The target is the fructose-specific IIA component of the PTS system from Halanaerobium.

Target sequence: MKITEMIDKNLIDLDLNIDNKTDALSKIVHLLKKEDKIKSEDKFLAKIIEREREGSTGFGRGIAVPHGKSETVNELSLAIVRLNKGIEYHSMDGRKVNLIFMVADYQGYSPEYLKLVSKLVSWLRDNEFREDLLSAENKSEFFELFRKKEESL

Starting nanobody, numbered sequentially along the chain: EVQLLESGGGLVQPGGSLRLSCAASGFPIFFYSMSWVRQAPGKGPEWVSGIYPFGGGTYYADSVKGRFTISRDNSKNTLYLQMNSLRAEDTAVYYCARIISGRDLLGYKYRGQGTLVTVSS

Here is the predicted structure of the unmutated complex.
């Protein structure tokens, strides 16, 4: 499966104005519920928080990949938000987070999920690609950056 | 339950090499920040190296940069530390750990029992 096949413009929210980790995670879970990707906001948020307490999903360079597995997930889903202002996330490199990629998974760490997340993280190590994502003016431009990246490979 | 089991320690001459292994069970290591921490006899713990989740990269204490390489094999759920150009000051018990926060690299959630590395002439 291609990353662009997982990306839904309705699950992208650019320029989110939130100043803390908990509220950011809650808003992203709400977006997943609004788009019917999960059956229960409260149950899925609890799984996200439970995972974050096991160790920060902020892997550095302003990126976090919060994730949860729950039987209340309707399908493997990816929600993407960009924050206007970096938030404290206790990331491994000490940097604040500007881009959050939340993954909702039904049960377990599926091979499909592992492949997609590995590819996504590989792309996000490219400084130019990250800067382009941070500079995109709208959802269509943001989505096209992923599409172009996938086609050039 | 989460378990971490270190192995591969031993006695080695200065300039030598060792590869440490950490077998993890109860969780998939790919999704967690993992690190190596060492403790010399009578000293406090010292962070050595870490690896980000999702293949996000590796990072090292200045004292080991260029000599040590952290890696993992997700199919074996195993973390590795390749130690080259060993020095007497590298003598310690080495632990692998699951790290809670990048702001406190010694604030680990879990660690194993450790494996002793002795570097001596």
């Amino acid at each position: 499966m291609k990353i662009t096949e997982m990306i839904d413009k309705n699950l992208i929210d650019l320029d989110l104005n939130i100043d803390n980790k908990t509220d950011a995670l809650s808003k992203i879970v709400h977006l997943l519920k609004k788009e019917d990707k999960i059956k229960s906001e409260d149950k899925f948020l609890a799984k996200i928080i439970e995972r974050e307490r096991e160790g920060s999903t902020g892997f550095g360079r302003g990126i976090a990949v919060p994730h949860g597995k729950s039987e209340t997930v309707n399908e493997l889903s990816l929600a993407i938000v960009r924050l206007n202002k970096g938030i404290e996330y206790h990331s491994m490199d000490g940097r604040k987070v500007n881009l959050i990629f939340m993954v909702a998974d039904y049960q377990g760490y599926s091979p499909e999920y592992l492949k997609l997340v590995s590819k996504l993280v590989s792309w996000l190590r490219d400084n130019e690609f990250r800067e382009d994502l941070l500079s995109a003016e709208n959802k269509s431009e943001f989505f096209e950056l992923f599409r172009k990246k996938e086609e050039s490979l | 339950e989460v378990q971490l089991l270190e192995s591969g320690g031993g006695l080695v001459q200065p300039g030598g090499s060792l590869r440490l292994s950490c077998a993890a069970s109860g969780f998939p290591i790919f999704f967690y920040s993992m690190s190596w921490v060492r403790q010399a006899p009578g000293k406090g713990p010292e962070w050595v190296s870490g690896i980000y989740p999702f293949g996000g990269g590796t990072y090292y204490a200045d004292s080991v940069k260029g000599r040590f390489t952290i890696s993992r094999d997700n199919s074996k759920n195993t973390l590795y530390l390749q130690m080259n150009s060993l020095r007497a000051e590298d003598t310690a018990v080495y632990y692998c750990a699951r790290i809670i926060s990048g702001r406190d690299l010694l604030g680990y959630k879990y660690r194993g029992q450790g494996t002793l590395v002795t570097v001596s002439s």

All structures here are models of the target–binder complex, and all outcomes are predicted from them rather than measured.

## Mutant 1: R98->L

R98->L replaces an arginine in the binder's CDR3 whose contacts are unknown, since the starting design cannot be placed reliably on the target. The mutation is predicted to weaken binding, so the starting sequence remains the working design. The mutant's placement is also uncertain, leaving no structural explanation.

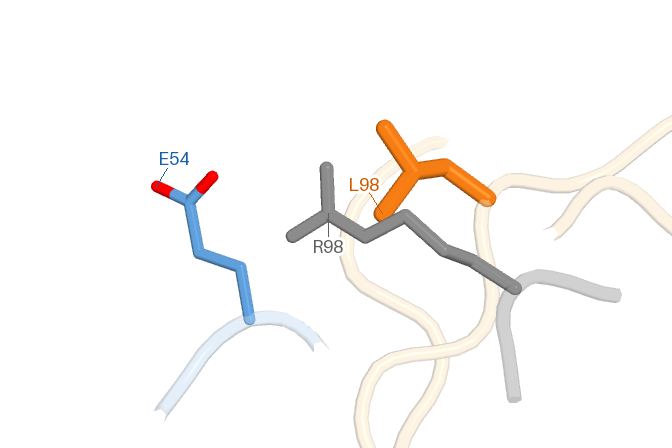
R98->L is shown with target E54, with the old side chain in gray, the new one in orange and the target in blue. These views use one predicted model apiece and draw its polar contacts as dashes; only those that persist from model to model count as bonds in the text.

## Mutant 2: R98->F

R98->F puts an aromatic ring in place of the same arginine. It too is predicted to diminish binding and is dropped. No dependable binding mode emerges, but two unfavorable hydrophobic replacements suggest that arginine's charge or hydrogen bonding matters here.

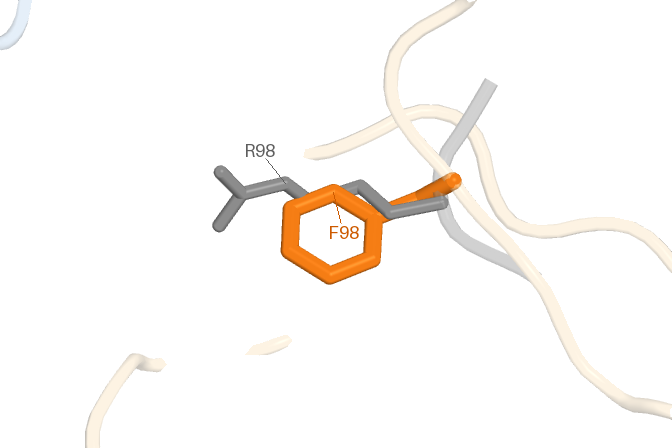
R98->F is shown with the previous binder superimposed on the new pose and no target residue near enough to draw.

## Mutant 3: Y52->T

Y52->T shortens a CDR2 residue whose partners are likewise undefined. The change is predicted to boost binding greatly, and this mutant becomes the working design. T52 hydrogen-bonds to the backbone of target F59 and rests against target F59 and M92. Threonine probably brings a hydroxyl to that backbone in a space too tight for tyrosine.

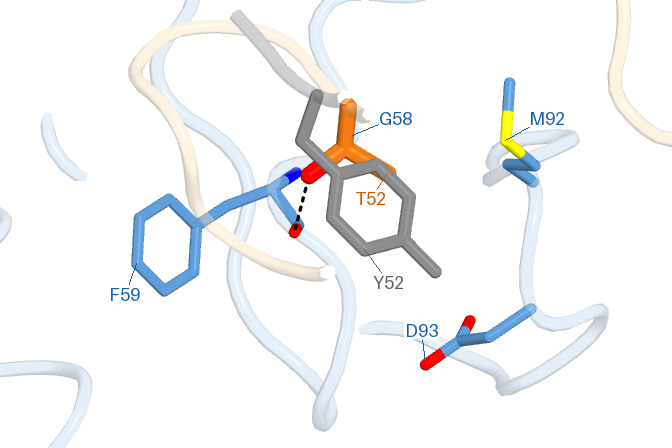
Y52->T is shown with target G58, F59, M92 and D93.

## Mutant 4: P53->L, I100->L, S101->D

P53->L in CDR2 accompanies I100->L and S101->D in CDR3. Beforehand, P53 contacts target T57, I100 shares a backbone hydrogen bond with target S56, and S101 grazes target H90. Together the mutations are predicted to strengthen binding, and all three are kept. L53 and L100 preserve the earlier contacts, while D101 sits more fully against H90. Aspartate may suit the polar histidine ring, but no single mutation can be credited.

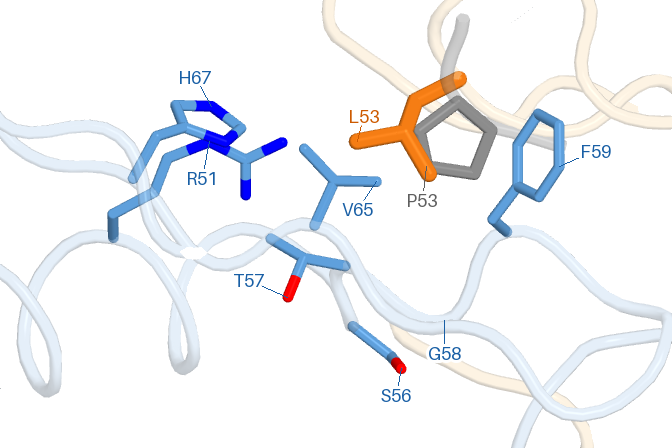
P53->L is shown with target residues including S56, T57 and F59.

## Mutant 5: P28->L

P28->L alters a CDR1 proline lying against target Y109. Predicted binding is essentially unchanged, and proline stays. Leucine meets the same tyrosine, apparently offering no advantage, while binder R103 loses a hydrogen bond to target H90.

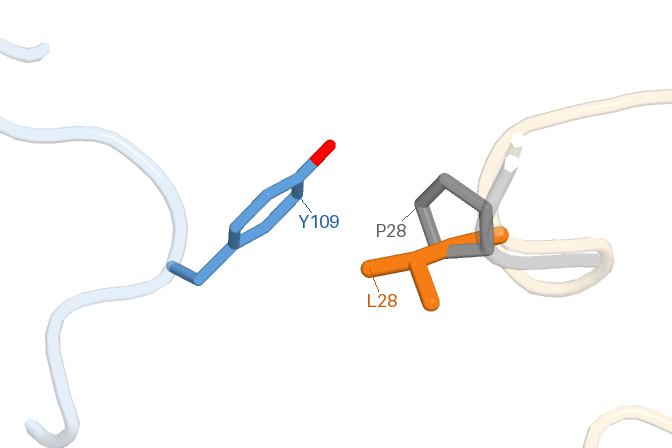
P28->L is shown beside target Y109.

## Mutant 6: G57->F

G57->F adds a side chain to a CDR2 glycine that only brushes target F59. This mutation is predicted to boost binding and joins the working design. The new ring contacts target F59, G60, R61 and R125. It likely covers surface that glycine leaves open, where an aromatic neighbor and long arginine side chains make suitable partners.

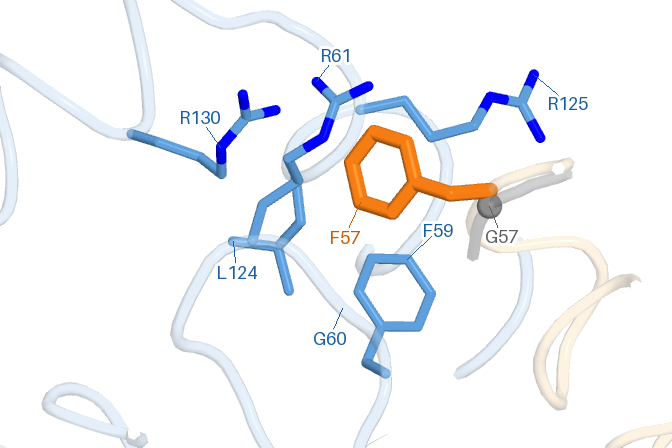
G57->F is shown with target F59, G60, R61, L124, R125 and R130.

## Mutant 7: L100->R

L100->R introduces a positive charge where the binder's leucine touches target E54 and pairs with the backbone of target S56. The mutant is predicted to bind about as well and is not adopted. Arginine retains the backbone bond, but loses the E54 contact and forms no salt bridge. The main chain may matter more than the side chain here.

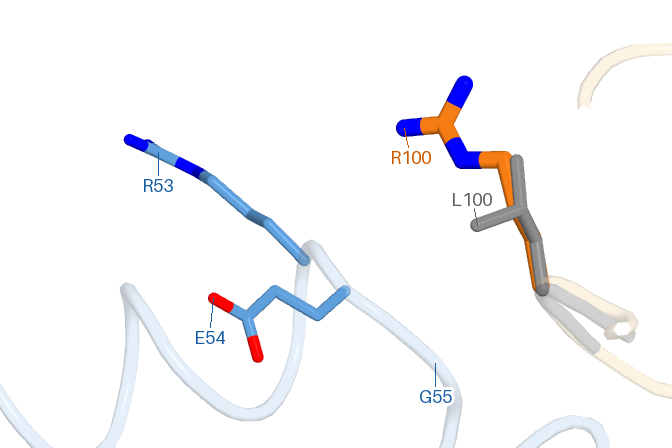
L100->R is shown with target R53, E54 and G55.

## Mutant 8: G50->L

G50->L enlarges a CDR2 glycine in marginal contact with target M92. Leucine is predicted to diminish binding, so glycine is retained. L50 now presses on M92, as does binder S33, but binder Y59 and L105 lose their contacts with it. Despite gains elsewhere, the added bulk seems to disrupt a better arrangement around the methionine.

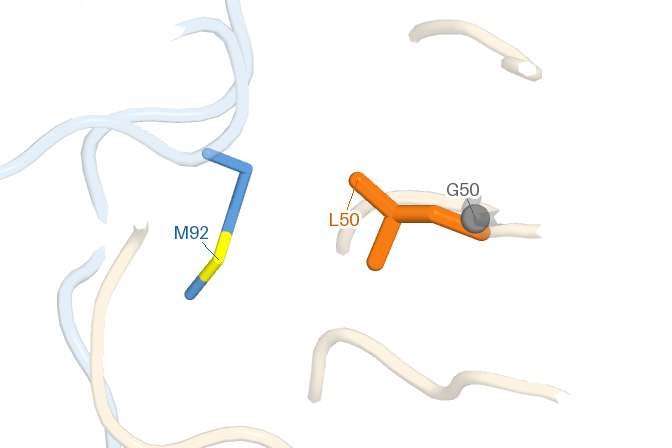
G50->L is shown beside target M92.

## Mutant 9: I51->W

I51->W changes the next binder residue, which also just reaches target M92. With little effect on predicted binding, the mutation is set aside. Tryptophan remains peripheral to M92. Elsewhere, binder W47 gains contact with M92 as L105 loses it, and interactions with target H90 rearrange, so gains and losses may cancel.

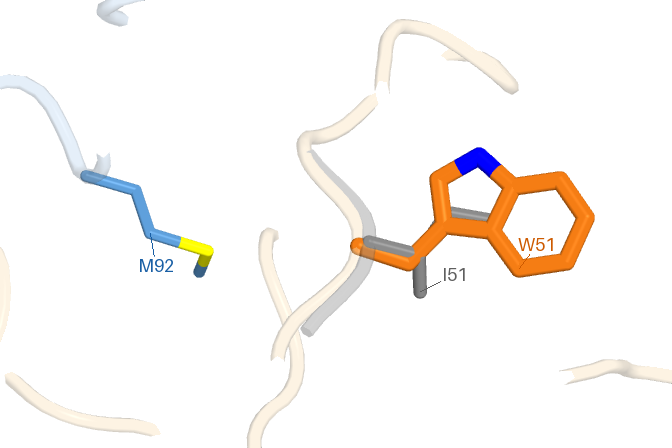
I51->W is shown with target M92.

## Mutant 10: I99->R

I99->R replaces a CDR3 isoleucine that skims target E54, G55 and M92. The substitution is predicted to weaken binding and is discarded. Arginine engages these residues no more closely, while binder D101 loses its packing against target H90, and L105 against target M92. Isoleucine may help by holding the loop in shape.

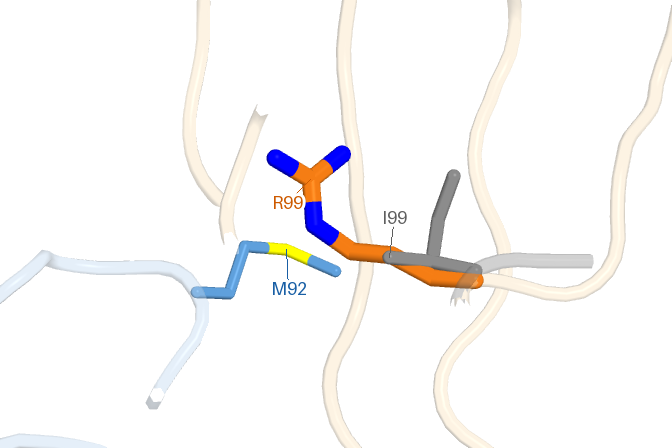
I99->R is shown near target M92.

## Mutant 11: P28->F

P28->F returns to the CDR1 proline, which now touches target Y109 only lightly. Predicted binding holds about level, and the working design is unchanged. Phenylalanine makes fuller contact with Y109, but, as with leucine, a larger hydrophobic group here appears to add little.

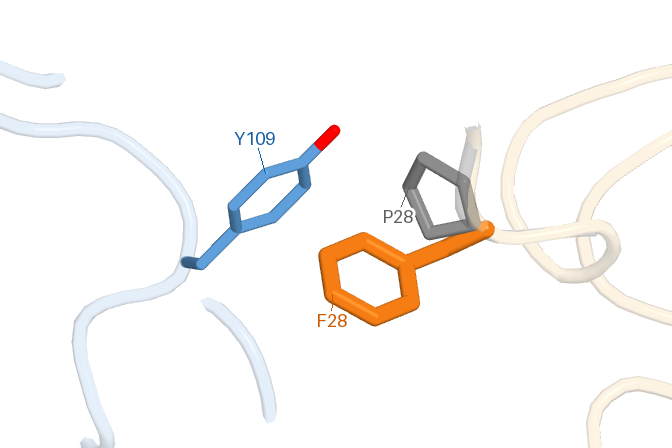
P28->F is shown beside target Y109.

## Mutant 12: L53->P, L100->I, D101->S

L53->P, L100->I and D101->S restore three starting residues, now with binder F57 present. In the working design, L53 contacts target T57, L100 engages target E54 and S56, and D101 meets target H90. The reversal is predicted to weaken binding sharply and is rejected.

P53 lies against target F59 instead, I100 keeps only the S56 backbone bond, and S101 contacts and hydrogen-bonds to H90. Although other contacts form, binder T52 loses its hydrogen bond to target F59, binder F54 leaves target V65, and binder F57 leaves target G60. Proline may distort CDR2, though its effect is not isolated.

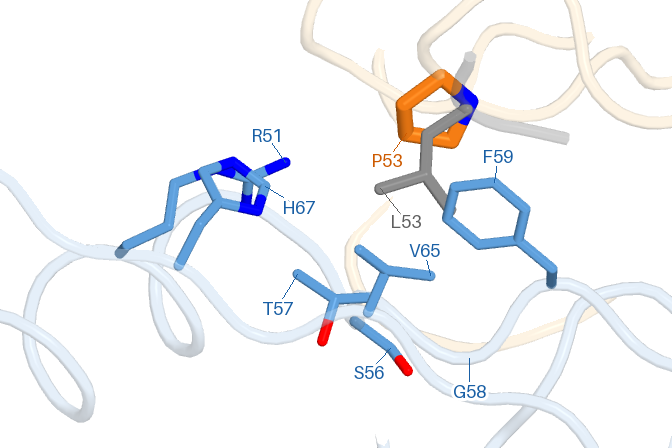
L53->P is shown with target residues including T57, F59 and V65.

## Mutant 13: F30->W, F31->Q, D101->S

This mutant combines F30->W and F31->Q in CDR1 with D101->S. F30 contacts target L114 and V117, F31 lies against target Y109, Y113 and L114, and D101 meets target H90. The set is predicted to leave binding much the same and is not carried forward. W30 keeps its predecessor's partners, Q31 loses the ring's packing but preserves a backbone hydrogen bond to target R51, and S101 scarcely reaches H90. The lost packing may be dispensable, or tryptophan may compensate for it.

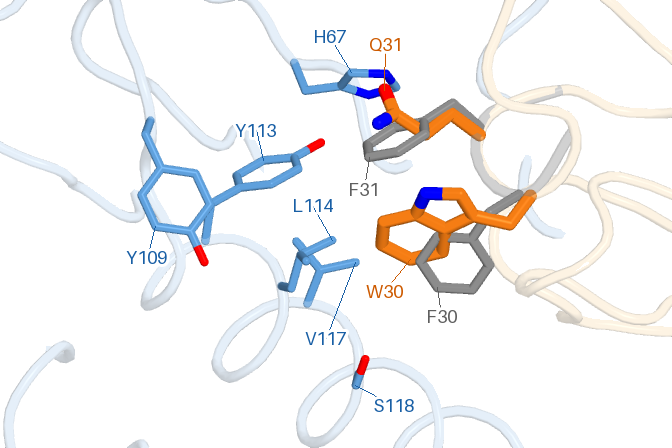
F30->W and F31->Q are shown with target residues including Y109, Y113, L114 and V117.

## Mutant 14: Y32->L, L53->I, G102->Y

Y32->L, L53->I and G102->Y alter all three CDRs. Y32 contacts target R51 and E54 and hydrogen-bonds to the latter, L53 touches target T57, and G102 pairs with the backbone of target H90. The combination is predicted to diminish binding, and none of it is kept. L32 has no stable partner, while I53 still meets T57. Y102 trades the backbone bond for packing along target H90, S91, M92 and G94, and binder L105 parts from M92. The lost hydrogen bonds plausibly outweigh the added packing.

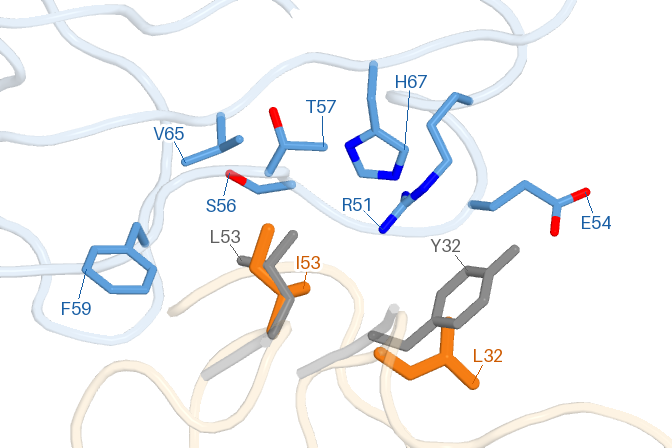
Y32->L and L53->I are shown with target residues including R51, E54 and T57.

## Mutant 15: L53->I

L53->I alone changes the binder leucine that rests on target T57. No appreciable change in binding is predicted, and leucine remains. Isoleucine keeps that contact and also reaches target F59. Either aliphatic residue seems to fit, which points to Y32->L, G102->Y or both as the liability in mutant 14.

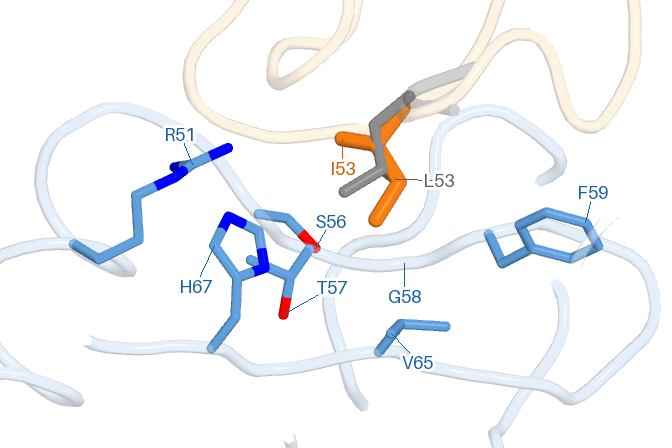
L53->I is shown with target residues including T57, G58 and F59.

## The final design and what the target favors

The best design is mutant 6, which carries Y52->T, P53->L, G57->F, I100->L and S101->D. Its interface is modeled with confidence, and it is predicted to bind far more strongly than the starting nanobody.

Final sequence: EVQLLESGGGLVQPGGSLRLSCAASGFPIFFYSMSWVRQAPGKGPEWVSGITLFGGFTYYADSVKGRFTISRDNSKNTLYLQMNSLRAEDTAVYYCARILDGRDLLGYKYRGQGTLVTVSS

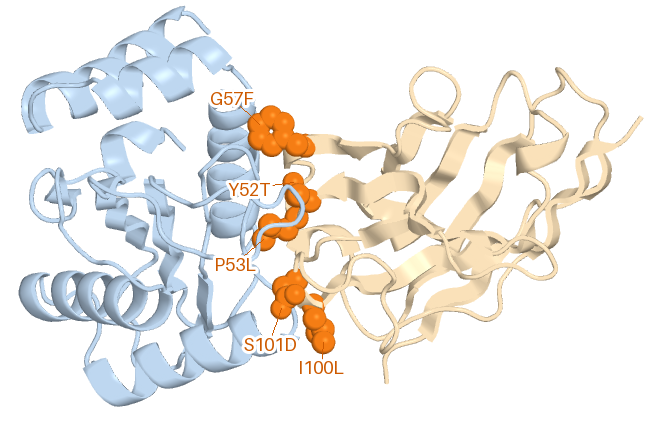
The final complex is shown with the target in pale blue, the binder in pale orange and the mutated side chains as orange spheres.

The predictions favor a CDR2 fitted to the target loop around F59: a small hydroxyl-bearing threonine at binder position 52, leucine or isoleucine at 53, and an aromatic ring at 57. Alongside these, binder F54 covers target V65, H67, V117 and V121, and binder Y59 hydrogen-bonds to target D93, although neither position is varied.

In the other loops, the favored design keeps binder Y32 and R98 hydrogen-bonded to target E54, and a large aromatic at 30 against target L114 and V117. Binder L100 and G102 make backbone bonds to target S56 and H90, respectively, while D101 and R103 also engage H90 and L105 meets target M92.

Larger side chains at binder positions 28 and 51 bring no predicted gain. The predictions argue against hydrophobic replacements for R98, restoring P53, I100 and S101 together, and replacing Y32 and G102 together. They also disfavor bulk at 50 and arginine at 99, both of which appear to disturb the binder's packing around target M92.